Substitutions in a minibinder against a rhodanese-related sulfurtransferase

The target was a rhodanese-related sulfurtransferase from Sulfurimonadaceae.

Target sequence: MNRFLFTTIFSFLFSSSLFSGVEQSYPTRELINSGIKIIDIRTESEWRQSGVLSGVYPITFFYDDGSYNVRLFLRQLNSVVEKGEKFALICRSGSRTKTVSRFLGQNGYNVVNLVGGMNYATKKVGIQPVKYLPNKGYIQ

Starting binder sequence: PEEPTEGLTEEEKRERKIEDTIYDILFLIVFIQLVIAKGRGPKNDKALKSFIKQLIEAIEKLIKLLQ

In silico complex, binder last:
């Protein structure tokens, strides 16, 4: 298949609206203290081991077995953020949130990807995580 | 992870499967977009083939659910 035909087929799958950029930001003290809601999409085991940023909303996207449930994630997310409300996503390194924030941005969410994740926040910025205290679930 | 289905009618279970399959398709498209953006190579081509296979399977599942 020539380059032109290959480009044409993939252009149908990847319209310009699907490639809209997502805001990228580092998890700085200024951002964390700004009052922006931060969704921690890591697993519960990761929260227990590392702790979390104070005031974070823990909502797992990728589970330990590699599975995900987009409908469940969106239901939980929508119980925390309002339509059009700017919020941020964090994971361990920024890799998972790169994927999830792109999906959310393409689906109309006003999302910020936190580059470098908890690694950056703790190792570069020096933010001390707080102990994760399990709750009985998400807002219903 | 799947939510409990207790108390759902058979039609409600089918509608949930349809919704889940649509979201799987949309999310697989995002995975494909990100692999394409990384460029060509043995690792990326392998990942692309895997995501395309999964996308085809999800599309076939959706067609059956919409019968």
């Amino acid at each position: 298949m020539n380059r032109f035909l290959f480009t044409t087929i993939f252009s149908f799958l990847f319209s310009s609206s699907l490639f809209s950029g997502v805001e990228q930001s580092y998890p700085t003290r200024e951002l964390i203290n700004s009052g922006i809601k931060i969704i921690d999409i890591r697993t519960e085991s990761e929260w227990r081991q590392s702790g979390v940023l104070s005031g974070v909303y823990p909502i797992t996207f990728f589970y330990d077995d590699g599975s995900y449930n987009v409908r469940l994630f969106l239901r939980q997310l929508n119980s925390v953020v309002e339509k059009g409300e700017k919020f941020a996503l964090i994971c361990r390194s920024g890799s998972r949130t790169k994927t999830v924030s792109r999906f959310l941005g393409q689906n109309g969410y006003n999302v910020v990807n936190l580059v470098g994740g908890m690694n950056y926040a703790t190792k570069k910025v020096g933010i001390q995580p707080v102990k994760y205290l399990p709750n009985k679930g998400y807002i219903q | 992870p799947e939510e409990p289905t207790e108390g759902l009618t058979e039609e409600e279970k089918r509608e949930r499967k349809i919704e889940d399959t649509i979201y799987d398709i949309l999310f697989l498209i995002v995975f494909i977009q990100l692999v394409i953006a990384k460029g060509r190579g043995p690792k990326n081509d392998k990942a692309l083939k895997s995501f395309i296979k999964q996308l085809i399977e999800a599309i076939e599942k959706l067609i059956k659910l919409l019968q």

All structures were modelled, so every effect on binding is a prediction, not a measurement.

The first variant changed binder aspartate 20, a helix residue salt-bridged to target Arg71, to lysine. Predicted affinity rose sharply over the starting design, making this the current lead. Lys20 lay against target Asn69 and Arg71. Its long chain may have packed better, but the contacts do not really explain why giving up a salt bridge helped.

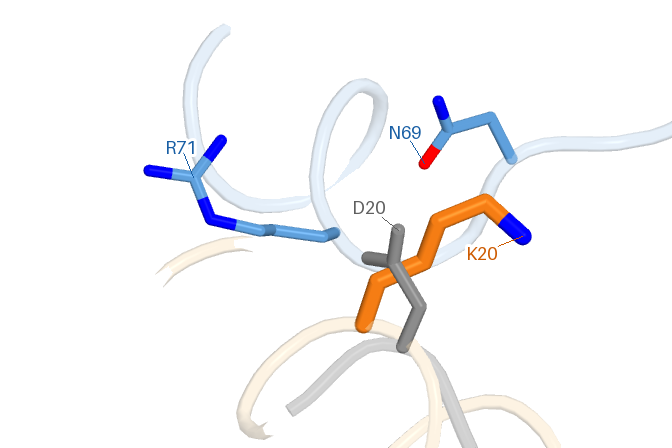
Aspartate 20 to lysine beside target Asn69 and Arg71, with the old side chain gray, the new one orange and target residues blue. The close-ups each come from a single predicted structure, whose polar contacts are dashed; only those that persist from model to model count as bonds in the text.

Glutamate 3 to aspartate was then paired with valine 30 to leucine. Glu3, in the binder's N-terminal loop, had formed salt bridges with target Arg71 and Arg75, while Val30 rested on target Arg102 and Phe103. The pair severely compromised predicted affinity and was dropped. The binder could not be placed reliably, and neither substitution could be singled out.

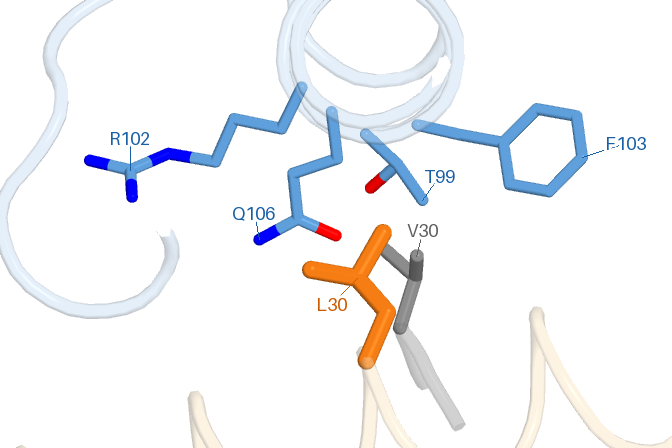
Valine 30 to leucine, with target Thr99, Arg102, Phe103 and Gln106.

Binder arginine 16, which sat against the like-charged target Arg71, was changed to glutamine. The model expected essentially unaltered binding, and the lead stood. Gln16 still touched Arg71, and binder Phe27 gained contact with target Val100. Any repulsion between the arginines had apparently cost little.

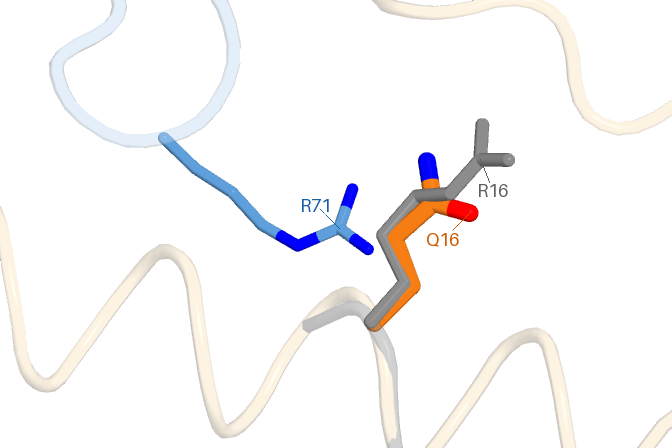
Arginine 16 to glutamine, beside target Arg71.

Phenylalanine 27 to tyrosine altered a binder ring nestled among target Phe61, Phe62, Tyr68, Val70, Thr99 and Phe103. Judged against the current lead, the predicted hold was far looser. No dependable pose emerged, but a hydroxyl would plausibly be hard to fit and satisfy in so hydrophobic a pocket.

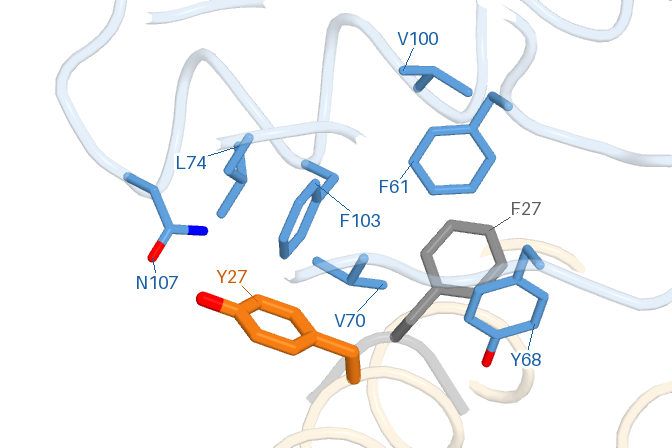
Phenylalanine 27 to tyrosine, among target residues including Phe61, Tyr68, Val70 and Phe103.

Arginine 16 to glutamine returned alongside aspartate 24 to histidine. Arg16 had leaned on target Arg71, whereas Asp24 only grazed target Tyr68 and Val70. Predicted affinity increased, and both substitutions were carried forward. His24 packed against Tyr68 and hydrogen-bonded to it, while binder Pro1 and Phe27 picked up target Leu72 and Val100, respectively. Since Gln16 alone had been neutral, the histidine probably supplied the gain.

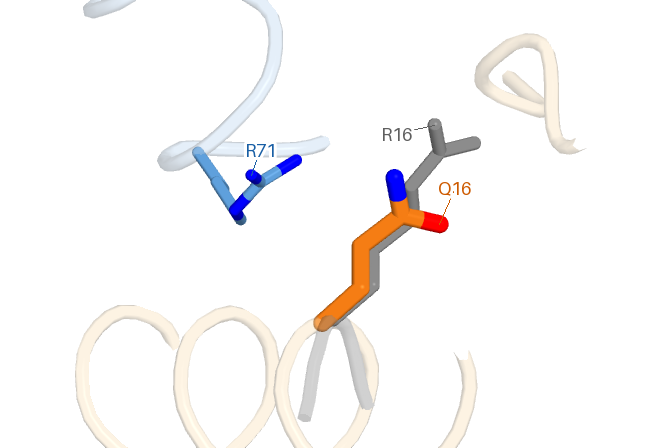
Arginine 16 to glutamine, with target Arg71.

Binder isoleucine 29, which had no lasting contact with the target, was changed to glutamine. The substitution left predicted affinity about the same and was not kept. Gln29 found no partner either, consistent with a position outside the interface.

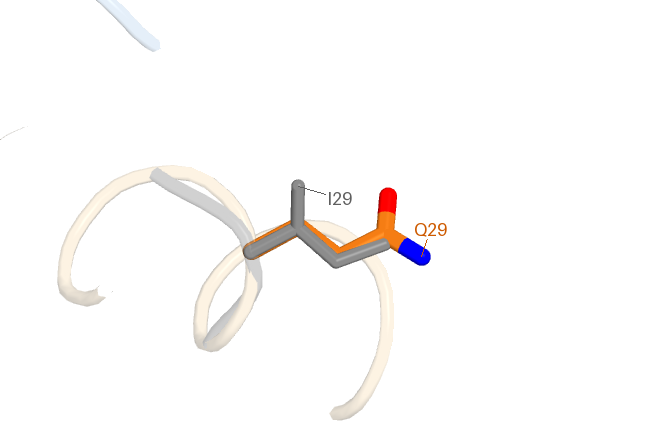
Isoleucine 29 to glutamine, with no target residue near enough to draw.

Isoleucine 29 to glutamine was next combined with phenylalanine 31 to glutamine. Of the old residues, only Phe31 had engaged the target, at Phe62, Tyr68 and Thr99. The model expected improved binding, and both substitutions joined the current lead. Gln31 traded that packing for a hydrogen bond to Tyr68, while Gln29 stayed clear. In the binder's loop, Glu3 gained a hydrogen bond to target Asn69 and Pro1 lost target Leu72. With Gln29 neutral alone, the likely cause was Gln31, perhaps because the pocket's edge suited a polar partner.

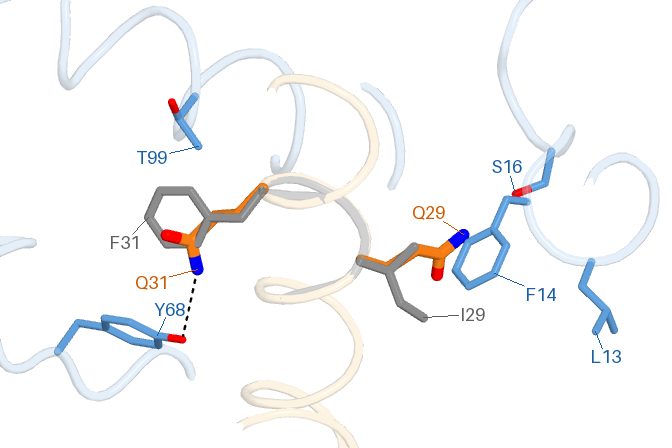
Phenylalanine 31 to glutamine and isoleucine 29 to glutamine, with target Leu13, Phe14, Ser16, Tyr68 and Thr99, and the old binder overlaid on the new pose.

Glutamate 3 to aspartate and glutamate 19 to aspartate shortened two binder side chains salt-bridged to target Arg71. The predicted hold was much looser than the current lead's. Asp3 lost steady contact, Asp19 only brushed Arg71, and binder Pro1 came away from target Tyr63, Ser67 and Tyr68. Charge was conserved, so reach probably mattered at one or both positions.

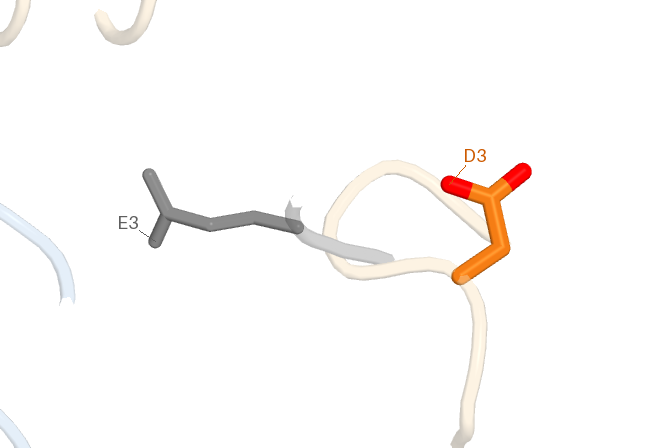
Glutamate 3 to aspartate, with the old binder overlaid on the new pose and no target residue near enough to draw.

Proline 1 to glutamate came with phenylalanine 27 to methionine. Pro1 had lain on the target loop at Tyr63, Ser67, Tyr68 and Asn69, and Phe27 had filled the hydrophobic pocket. Predicted affinity fell steeply, and the lead was unchanged. The model settled on no trustworthy arrangement, and losing either ring could have been responsible.

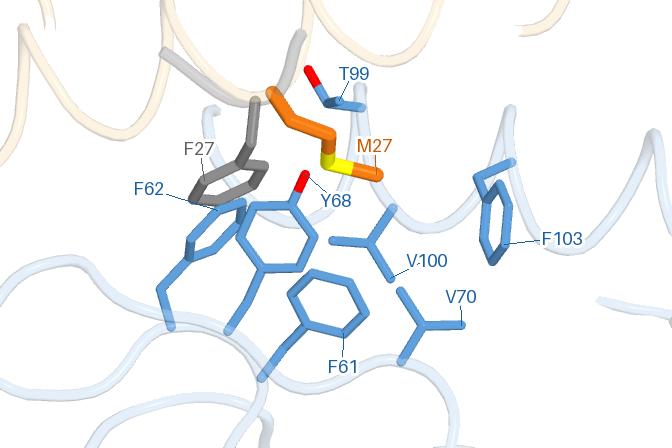
Phenylalanine 27 to methionine, among target residues including Phe61, Phe62, Tyr68 and Phe103.

Histidine 24 to alanine removed a binder ring that packed against and hydrogen-bonded to target Tyr68. This compromised predicted affinity and was discarded. Ala24 scarcely reached the tyrosine, and binder Glu3 lost its hydrogen bond to target Asn69, supporting the idea that His24 had driven the earlier gain.

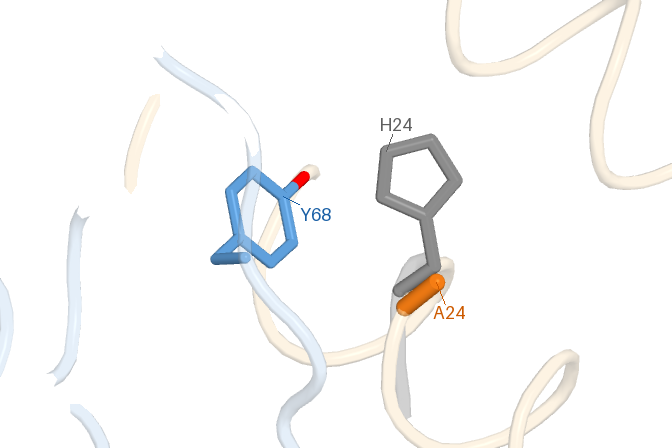
Histidine 24 to alanine, beside target Tyr68.

Phenylalanine 27 to isoleucine replaced the binder's pocket-filling ring with a branched aliphatic chain. The model expected greatly diminished binding, so Phe27 stayed. Ile27 kept target Phe61, Tyr68 and Phe103 but missed Phe62, Val70, Thr99 and Val100. Binder Leu26, Val30 and Leu34 made new contacts while Pro1 lost much of its packing, suggesting that the binder shifted around an underfilled pocket.

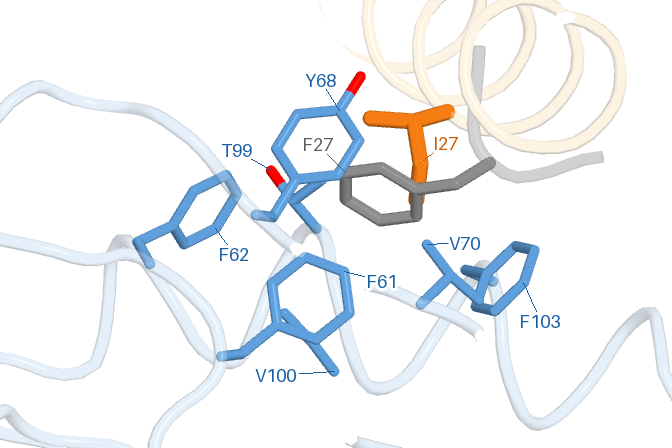
Phenylalanine 27 to isoleucine, among target residues including Phe61, Phe62, Tyr68 and Phe103.

Binder proline 4, a loop residue that just skimmed target Arg75, was changed to glutamine. The predicted hold was neither firmer nor looser than that of the current lead, which was retained. Gln4 made no steady contact, so this position seemed to contribute little.

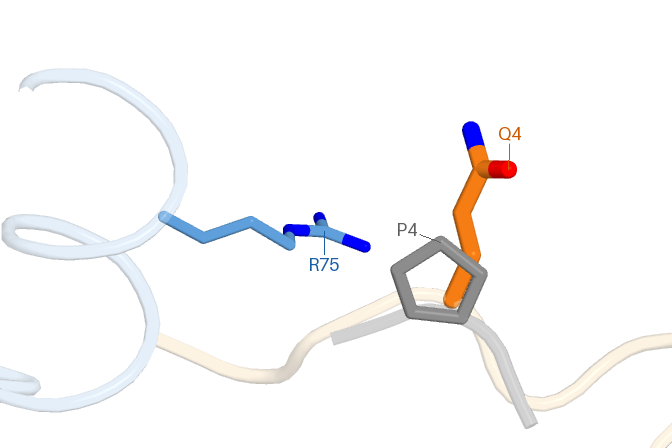
Proline 4 to glutamine, near target Arg75.

Leucine 28 to tyrosine enlarged a binder helix residue that only glanced off target Tyr68. Predicted affinity dropped far below the current lead's. No reliable pose was found, and the leucine's marginal contact does not explain so large a loss.

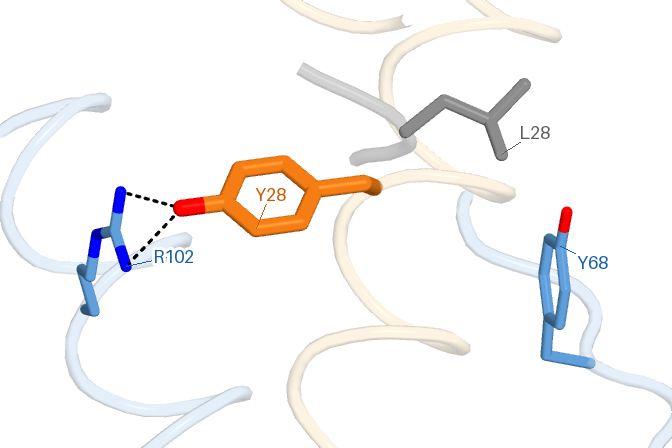
Leucine 28 to tyrosine, with target Tyr68 and Arg102.

Phenylalanine 27 to isoleucine, at the pocket, was paired with glutamine 33 to glutamate. Gln33 had hydrogen-bonded to target Arg102 and Gln106. The pair badly compromised predicted affinity and was not adopted. Glu33 formed a salt bridge with Arg102, but Ile27 showed the same reduced packing as it had alone, which probably dominated.

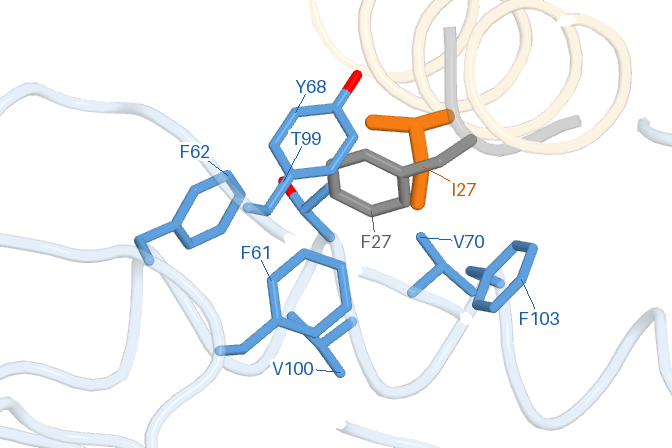
Phenylalanine 27 to isoleucine, with target residues including Phe61, Tyr68, Val100 and Phe103.

Proline 1 to leucine and glutamate 19 to arginine altered the binder's contact with the target's Tyr63 to Asn69 loop and a salt bridge to target Arg71. The model expected far weaker binding than for the current lead. It could not place the binder with confidence. Repulsion between Arg19 and target Arg71 was plausible, but could not be separated from the loss of the proline.

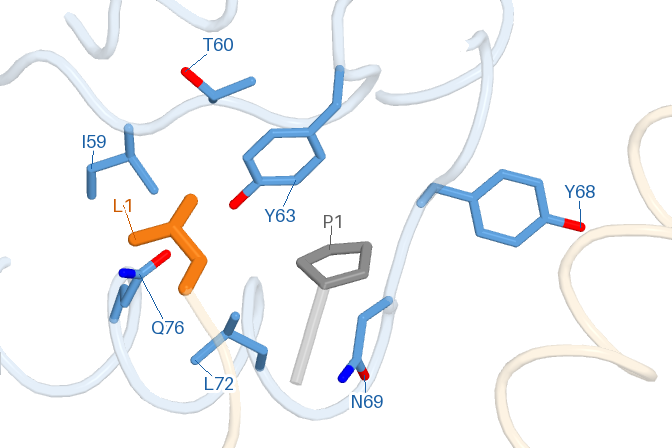
Proline 1 to leucine, overlaid on the earlier design's pose, with target residues including Tyr63, Tyr68, Asn69 and Leu72.

Glutamate 3 to lysine came with leucine 34 to serine. Glu3 had engaged target Asn69, Arg71, Leu72 and Arg75, and Leu34 had rested on target Thr99 and Arg102. Against the current lead, the predicted hold was looser. Lys3 found no steady partner, perhaps repelled by the arginines, and binder Pro1 lost much of its footing. Ser34 hydrogen-bonded to Arg102 and binder Glu2 paired with Arg71, apparently without making up the difference.

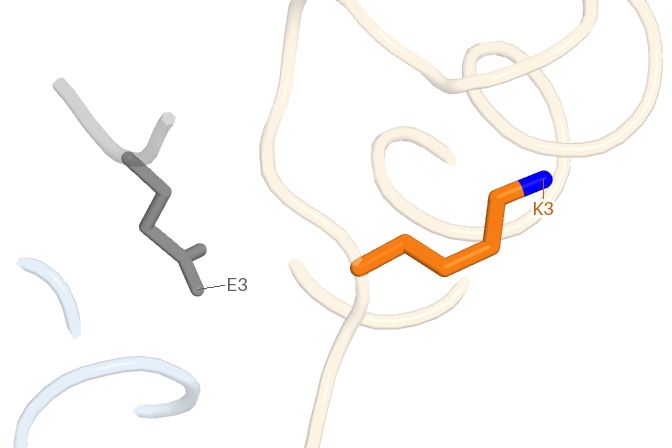
Glutamate 3 to lysine, with the old binder overlaid on the new pose and no target residue near enough to draw.

Lysine 20 to valine, at the contact with target Asn69 and Arg71, was combined with phenylalanine 27 to isoleucine in the pocket. Predicted affinity decreased greatly, and the lead stood. Val20 hardly reached Arg71, and Ile27 again made fewer pocket contacts. Because the isoleucine alone had been so costly, the valine's share was unclear.

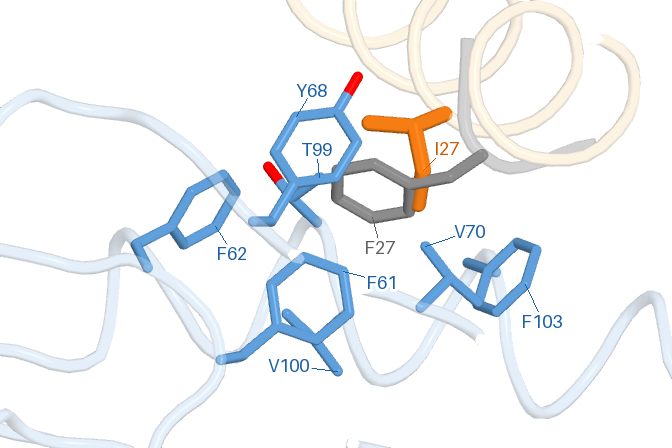
Phenylalanine 27 to isoleucine, with target residues including Phe62, Val70, Thr99 and Phe103.

Phenylalanine 27 to leucine and glutamine 29 to leucine changed the binder's pocket residue and a position without steady target contact. The pair severely compromised predicted affinity and was rejected. No convincing pose emerged. Position 29 had tolerated both isoleucine and glutamine, so losing the ring was the likelier cause, though it was not isolated here.

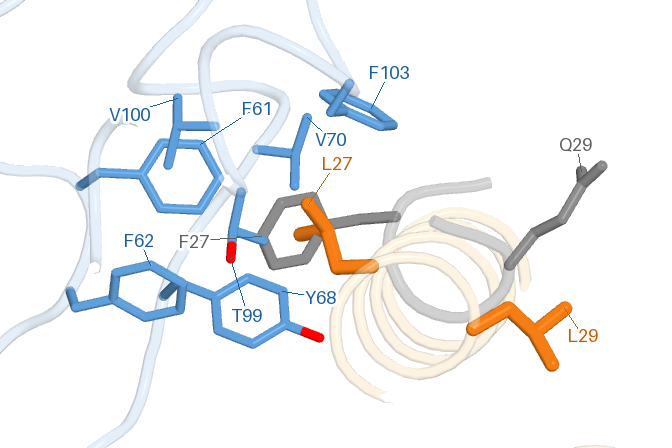
Phenylalanine 27 to leucine and glutamine 29 to leucine, with target residues including Phe61, Phe62, Tyr68 and Phe103.

The best design overall carried arginine 16 to glutamine, aspartate 20 to lysine, aspartate 24 to histidine, isoleucine 29 to glutamine and phenylalanine 31 to glutamine. Its interface was modelled with confidence, and its predicted binding was far better than the starting design's.

Final binder sequence: PEEPTEGLTEEEKREQKIEKTIYHILFLQVQIQLVIAKGRGPKNDKALKSFIKQLIEAIEKLIKLLQ

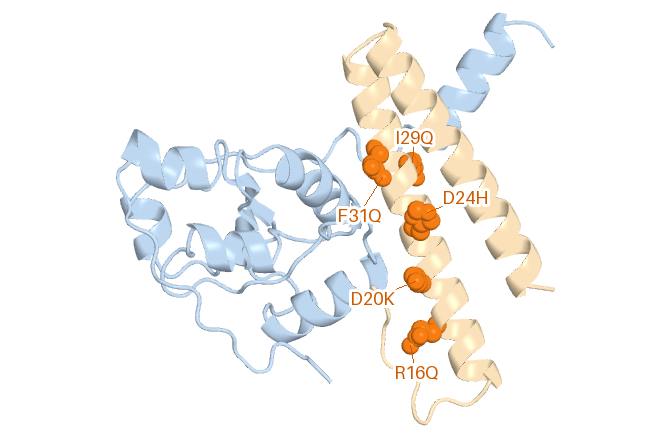
The final complex, with the target pale blue, the binder pale orange and the side chains that differ from the start as orange spheres.

Above all, the predictions favored phenylalanine at binder position 27, seated in the target's largely aromatic pocket. Tyrosine and isoleucine fared far worse alone, as did the paired variants carrying methionine or leucine. Beside the pocket, they favored hydrogen-bonding partners for target Tyr68, namely histidine at 24 and glutamine at 31. Around target Arg71 and Arg75, they favored keeping the long acidic chains of binder Glu3 and Glu19, with Pro1 on the neighboring target loop, although these were only changed in pairs. Charge matching was not the whole story, since lysine clearly beat aspartate at 20.

Binder Tyr23, Val30 and Leu34 supplied further packing and Gln33 further hydrogen bonds, but none was probed alone, while positions 4, 16 and 29 tolerated glutamine. The predictions argued against replacing Phe27, trimming His24, shortening or reversing the glutamates at 3 and 19, and putting tyrosine at 28, however peripheral that position looked.